Scientist: How does a binder grip a site made mostly of loops, where oily side chains sit among charges and exposed backbone groups that need partners once water is displaced? That is the problem on the thiol:disulfide interchange protein TlpA from an unclassified Ferrovum.

The target sequence is MRNLILILVLYCVITNIYASDEGEKAPTFNAKLFSGQEVDNNTYRNQVLLINFWASWCEPCRNELPAIAEYEKRHFQDGFRVLSISMDDKSDLSKAQNIIKQFGFDNASIHNSDFQSFGRVWRIPLSYLIDRNGMIVKSEWYTNDGFTVNLLEKNVTPLLKR

The starting nanobody is QVQLVETGGGLVQPGGSLKLSCAASGSISGFLSFGWYRQAPGKQRELVATMIGKDYTYSEDSVKGRFTISRDNAKNTVYLQMNSLKPEDTAVYYCNAAGASSPDDEYWGQGTQVTVSS

Predicted starting complex, target first:
Amino acid sequence: MRNLILILVLYCVITNIYASDEGEKAPTFNAKLFSGQEVDNNTYRNQVLLINFWASWCEPCRNELPAIAEYEKRHFQDGFRVLSISMDDKSDLSKAQNIIKQFGFDNASIHNSDFQSFGRVWRIPLSYLIDRNGMIVKSEWYTNDGFTVNLLEKNVTPLLKR
Amino acid sequence: QVQLVETGGGLVQPGGSLKLSCAASGSISGFLSFGWYRQAPGKQRELVATMIGKDYTYSEDSVKGRFTISRDNAKNTVYLQMNSLKPEDTAVYYCNAAGASSPDDEYWGQGTQVTVSS
Repeated sequence: MRNLILILVLYCVITNIYASDEGEKAPTFNAKLFSGQEVDNNTYRNQVLLINFWASWCEPCRNELPAIAEYEKRHFQDGFRVLSISMDDKSDLSKAQNIIKQFGFDNASIHNSDFQSFGRVWRIPLSYLIDRNGMIVKSEWYTNDGFTVNLLEKNVTPLLKR
Repeated sequence: QVQLVETGGGLVQPGGSLKLSCAASGSISGFLSFGWYRQAPGKQRELVATMIGKDYTYSEDSVKGRFTISRDNAKNTVYLQMNSLKPEDTAVYYCNAAGASSPDDEYWGQGTQVTVSS
């Protein structure tokens, strides 16, 4: 009798050993876009948001931007948005702007943004996917081969139908 | 492979200051980011301060205004300046470096003890 109770409690505890911050409310953030517009969590309320950290000197980052842009173009009216955050040093901001202006994203520099509550950006490319309710669906998200439109259709489009 | 060695820890009175050093065995100019973490006994390791590139730094709310991360590329060293120390700052402090030759590269130091006597 005592041993069955212990086993049941252990089963309940074990089910969460691989937990992450996915499923949690996204931390607060704000950014001043290169356009001068200020954005924050409330700006993207009731939308699915991809926050994408990149840099002008990061070839893998640049290589995936066209797929992200094509996916946003397809699903903008479905409530999908991209916020791209350049990790470039201040001296390279014009290079970053020249690259990113082609893609039609909301675009900002880390130097005019506050993502401190998201923790450390330890690599790039790195993304967060946030659903319509402001909940993190993908945390520190990246792939070895970069994002493709097909990968985004598989992982993001189901959230747009909710 | 890069090795990180923290120094500068020790015993200090409340209100005092310490400067931690994280010496790298190789060039730090190629790293994307540096972090200082701390771990108090019986607690999880927590981020204290971050530096991305050479221009972006931030400190966690509990230490904001008191702790500052910086770097000296010529010495291949990252620093944590710790001012107005409190007993709750007592912990082992770890240096972390990431994103050098591969986006997935991550390196940790062995840690240095900081003790703030009450």

Colleague: We number each chain sequentially, without an antibody scheme. Every structure and outcome here is computed, and none comes from a bench measurement.

Scientist: Take G30N+L32A+D55E. The binder's Gly30 has no steady partner, Leu32 rests on the target's Trp57, and Asp55 lies against the like-charged target Asp89 while hydrogen bonding to the Lys90 backbone. What happens?

Colleague: Predicted binding is much stronger, and this becomes the running best. Asn30 stays free, Ala32 still meets Trp57, and Glu55 keeps the old contacts while adding a backbone hydrogen bond with Asp89. The pose shifts: binder Thr50 moves from target Arg120 to Trp122, and binder Tyr56 gains packing and a hydrogen bond at target Val121. That reseating may explain the gain, but no single mutation can be credited.

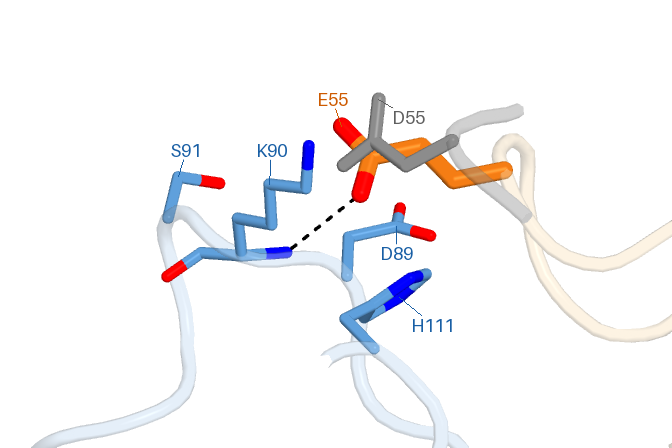
D55E near target Asp89 and Lys90, with the old side chain gray, the new one orange and target residues blue. Dashes in these pictures mark polar contacts in a single prediction; some don't hold up in repeat predictions, and the text doesn't count them.

Scientist: What about Y58I? In this pose the binder's Tyr58 lies across target Gly119 and Arg120.

Colleague: The calculation disfavors it. Ile58 reaches only Arg120, and binder Tyr56 loses its hold on target Val121. A flat ring may support this edge of the interface better than a branched side chain.

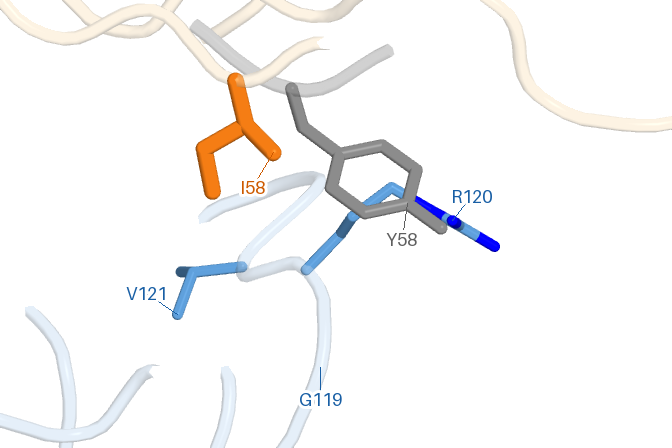
Y58I beside target Gly119, Arg120 and Val121.

Scientist: And S33A+E55A+S102F? Binder Ser33 hydrogen bonds to the target's Trp122 backbone, Glu55 holds Asp89 and Lys90, and Ser102 grazes Pro60, Arg123 and Asn144.

Colleague: It is predicted to be very damaging, and no reliable docking emerges. Losing the Ser33 hydroxyl could strand a backbone group, though trimming Glu55 or adding a bulky phenylalanine could also be responsible.

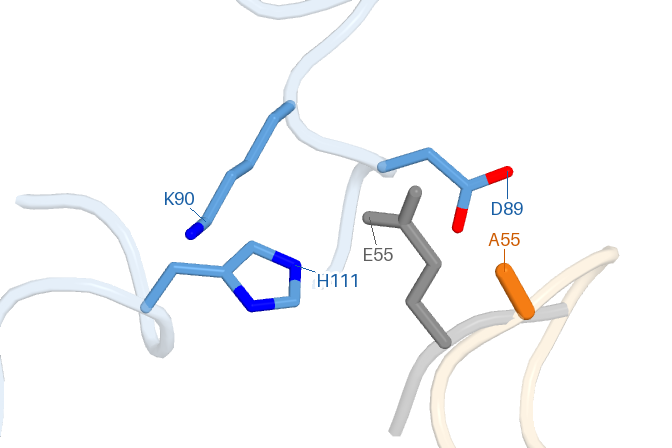
E55A near target Asp89, Lys90 and His111.

Scientist: How does K54V+Y58F+D104K fare? Binder Lys54 meets target Asp89 through packing and a backbone hydrogen bond, Tyr58 covers Gly119 and Arg120, and Asp104 touches Asn144.

Colleague: Predicted binding is much weaker. Val54 keeps only the hydrogen bond, Phe58 retains both partners, and Lys104 finds none. Binder Thr50 also leaves target Trp122, and binder Pro103 loses its bond to Arg123. Removing a positive charge near Asp89, or adding one to the loop facing Arg123, might be the cost.

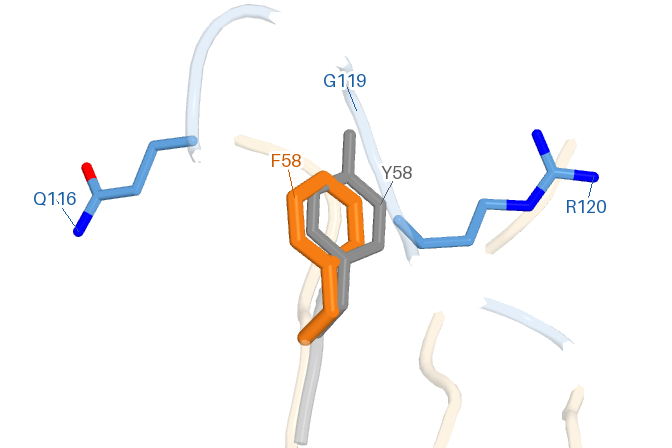
Y58F beside target Gln116, Gly119 and Arg120.

Scientist: What does G53A do? The binder's Gly53 only brushes target Trp57 and Asp89.

Colleague: It is predicted to destabilize the complex severely, leaving the binder's placement uncertain. Since only a methyl group is added, I infer that there is no room here, or that the CDR2 loop needs a backbone shape that glycine adopts most easily.

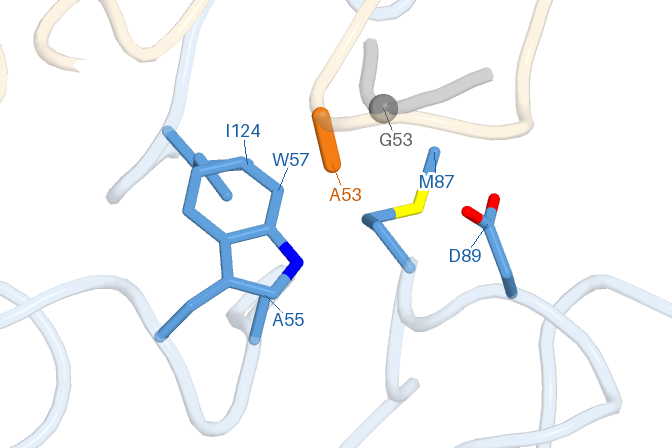
G53A laid onto the earlier design's pose, near target Trp57, Met87 and Asp89.

Scientist: Consider E106K, which reverses a charge in the binder's CDR3. Glu106 has no lasting contact with the target.

Colleague: It is predicted to be tolerated, with essentially no change, so the running best stands. Lys106 leans on target Trp122, and binder Pro103 settles against Arg123. These additions apparently bring little net benefit.

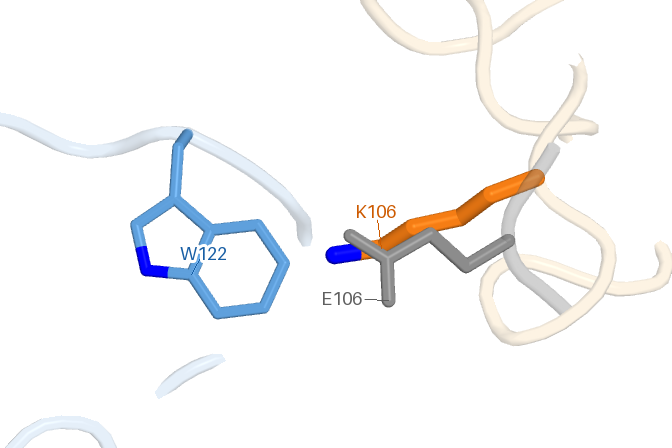
E106K beside target Trp122.

Scientist: And P103M? Binder Pro103 nestles against target Pro60 and Pro125, and its backbone hydrogen bonds to Arg123.

Colleague: Predicted binding is about the same, and the mutation is not carried forward. Met103 gives up those contacts and just skims target Asn144. The contacts don't explain why that costs so little.

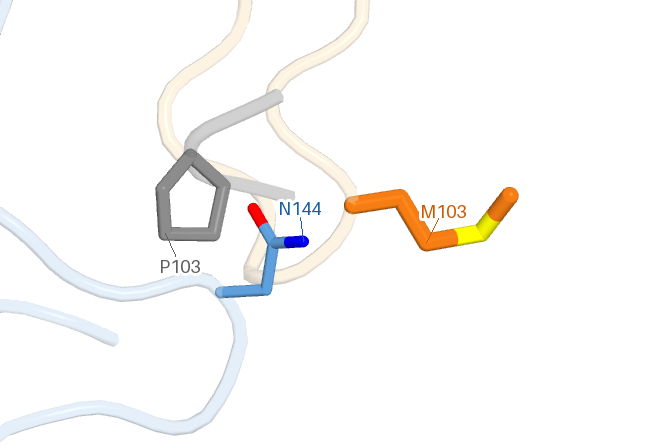
P103M near target Asn144, with the old binder laid onto the new pose.

Scientist: What of G53R, at the binder glycine that lightly touches target Trp57 and Asp89?

Colleague: The calculation strongly disfavors it and gives no trustworthy pose. Arginine could in principle pair with Asp89, but alanine fares badly too, so crowding or backbone strain probably outweighs any attraction.

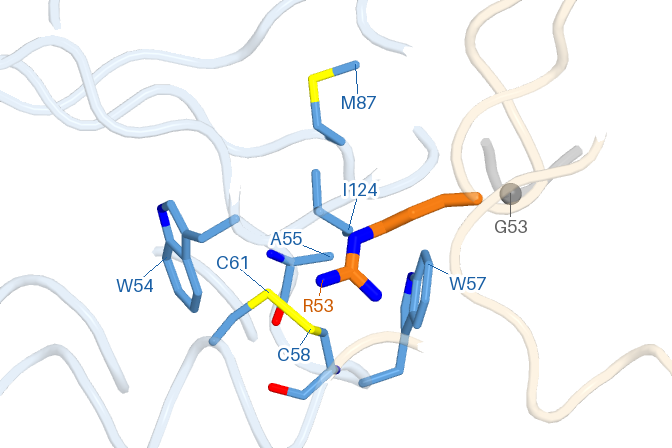
G53R laid onto the earlier design's pose, near target Trp54, Trp57, Met87 and Ile124.

Scientist: How about S33M+Y56N+D104F? Binder Ser33 bonds to the target's Trp122 backbone, and Asp104 touches Asn144. Tyr56 lies against Met87, Ile110 and Val121, hydrogen bonding to the Val121 backbone.

Colleague: This mutant is predicted to be highly damaging, with no dependable binding geometry. Methionine lacks serine's hydroxyl, and asparagine is too small and polar to cover tyrosine's oily patch. Either might matter, as might Phe104.

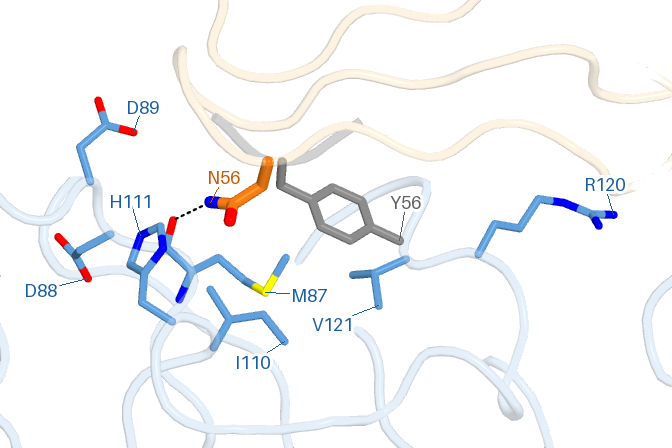
Y56N near target Met87, Ile110 and Val121.

Scientist: What happens with F31I+A98V+S101G? The old binder residues all make glancing contacts: Phe31 with target Trp57, Ala98 with Arg123, and Ser101 with Pro60.

Colleague: Together they are predicted to stabilize the complex greatly, giving a new running best. Ile31 still just skims Trp57, but Val98 presses against target Trp122, the Gly101 backbone hydrogen bonds to Arg123, and binder Ala100 reaches Pro60. Meanwhile binder Thr50 loses Trp122, Ile52 loses Arg123, and Pro103 loses its bond to Arg123. Valine's extra nonpolar surface and glycine's flexibility plausibly let CDR3 fit closer, though their effects are not separated.

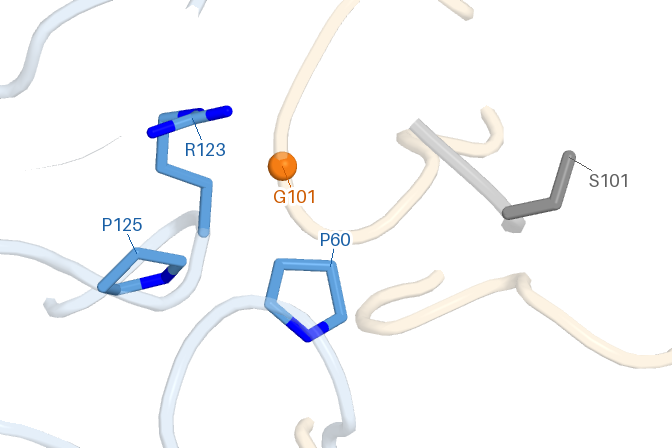
S101G near target Pro60, Arg123 and Pro125, with the old binder laid onto the new pose.

Scientist: Now I52K+G53M+Y56T. Binder Ile52 sits among target Trp57, Met87, Val121 and Ile124, Gly53 brushes Trp57 and Asp89, and Tyr56 spans Met87, Ile110 and Val121. What is predicted?

Colleague: Predicted binding is far weaker, and the docking is unresolved. Replacing Gly53 could be enough, judging by the single mutants. Putting a charge in a hydrophobic cluster and removing the tyrosine ring probably add to the trouble.

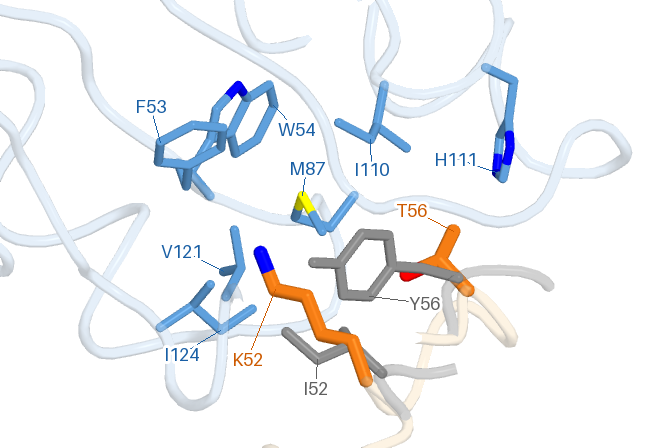
I52K and Y56T laid onto the earlier design's pose, near target Met87, Ile110, Val121 and Ile124.

Scientist: And Y56F+Y58H+A100R? Binder Tyr56 has its oily patch and its bond to the target's Val121 backbone, Tyr58 covers Gly119 and Arg120, and Ala100 touches Pro60.

Colleague: The combination is heavily disfavored by the calculation, which cannot place the binder with confidence. Phe56 has no hydroxyl to offer, His58 has a smaller ring, and Arg100 brings bulk and positive charge toward target Arg123. Any of these might be decisive.

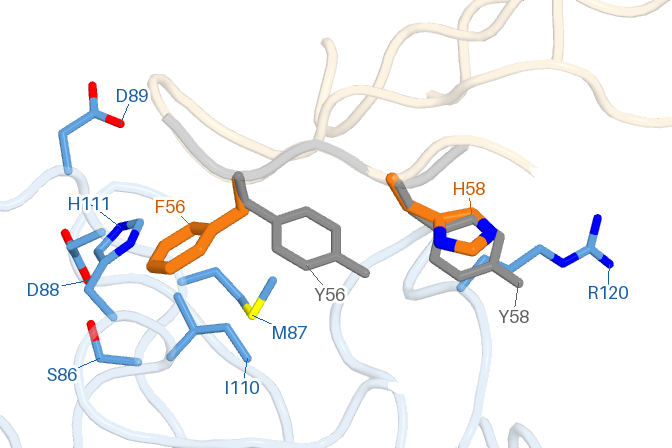
Y56F and Y58H laid onto the earlier design's pose, near target Met87, Ile110 and Arg120.

Scientist: What about I31T+S33D+D104S? Binder Ile31 grazes target Trp57, Ser33 bonds to the Trp122 backbone, and Asp104 now has no steady partner.

Colleague: It is predicted to destabilize the complex sharply, and no clear pose remains. Ser33 is my suspect, since aspartate replaces a hydrogen bond donor with a charge that is costly to bury. Alanine and methionine also appear there in strongly disfavored mutants, but always alongside other mutations.

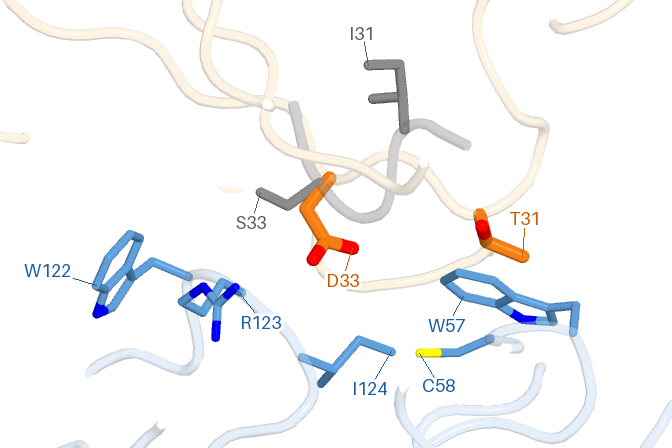
S33D and I31T laid onto the earlier design's pose, near target Trp57, Trp122 and Arg123.

Scientist: How does I52P+G53R+S102D do? Binder Ile52 fills the cluster around target Met87 and Ile124, Gly53 skims Trp57 and Asp89, and Ser102 makes no lasting contact.

Colleague: It is predicted to be severely damaging, without a credible bound arrangement. G53R already does that alone in an earlier background, so we learn little about the others, although proline could distort the loop.

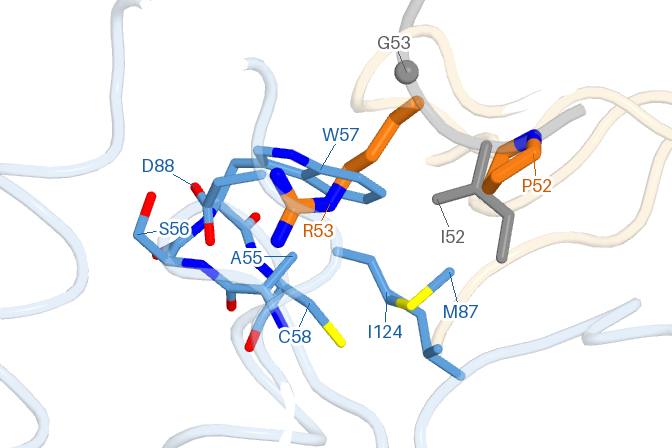
I52P and G53R laid onto the earlier design's pose, near target Trp57, Met87 and Ile124.

Scientist: What does A32S do? The binder's Ala32 rests against target Trp57.

Colleague: It is predicted to be advantageous and becomes the running best. Ser32 lies against target Arg123 and Ile124 and hydrogen bonds to the Ile124 backbone. Binder Ile52 regains Arg123, and the Ala100 backbone bonds to it, while binder Leu47 leaves Arg120 and Tyr58 leaves Gly119. A small hydroxyl probably suits this spot because it satisfies the target's backbone without crowding it.

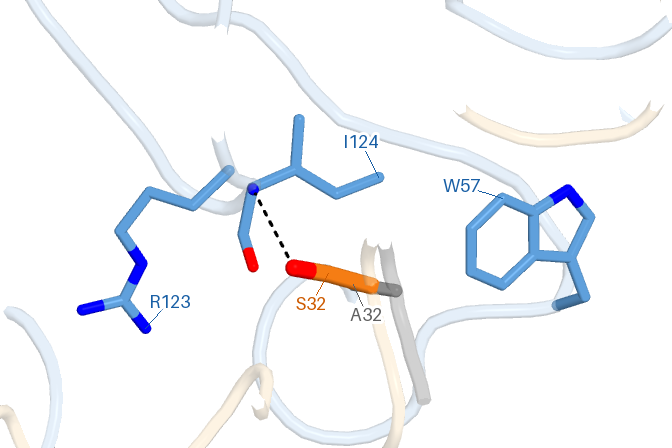
A32S beside target Trp57, Arg123 and Ile124.

Scientist: And S32V+Y56L+Y58F? Binder Ser32 bonds to the target's Ile124 backbone, Tyr56 bonds to that of Val121, and Tyr58 rests on Arg120.

Colleague: Predicted binding is much weaker, and the pose becomes uncertain. Each mutation removes a hydroxyl. The losses at 32 and 56 seem likelier causes, since Phe58 preserves the ring's contacts in an earlier mutant.

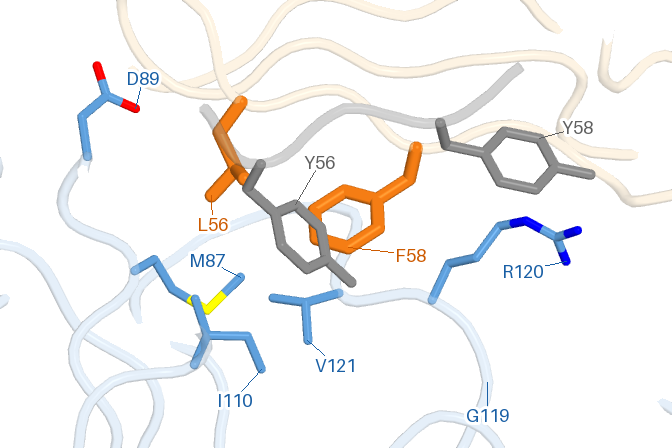
Y56L and Y58F near target Met87, Ile110, Arg120 and Val121.

Scientist: Which design comes out best overall?

Colleague: The one carrying G30N+F31I+L32S+D55E+A98V+S101G. Its interface is modelled with confidence, and its predicted binding is far stronger than the start's.

Its sequence is QVQLVETGGGLVQPGGSLKLSCAASGSISNISSFGWYRQAPGKQRELVATMIGKEYTYSEDSVKGRFTISRDNAKNTVYLQMNSLKPEDTAVYYCNAVGAGSPDDEYWGQGTQVTVSS

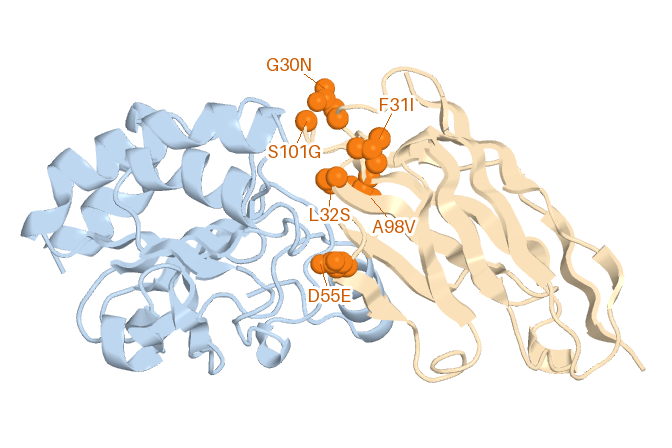
The final complex, with the target pale blue, the binder pale orange and side chains that differ from the start as orange spheres.

Scientist: So what does this target want from a binder?

Colleague: The predictions favor close pairing with the target loop from Arg120 to Ile124. Small hydroxyl side chains at binder positions 32 and 33 bond to its backbone, while Thr50 and the Tyr58 ring meet Arg120. Hydrophobic Ile52 fills the cluster of Trp57, Met87, Val121 and Ile124, and Tyr56 supplies both a ring and a bond to the Val121 backbone. Lys54 and Glu55 hold the target's Asp89 and Lys90 region. In CDR3, Val98 covers Trp122, and the compact Gly99, Ala100 and Gly101 offer their backbone to Arg123.

The clearest things to avoid are replacing Gly53 and swapping the ring at 58 for isoleucine. Changes at 33, 52 and 56 also look risky, though that evidence comes only from combined mutations. Positions 103 and 106 appear more forgiving.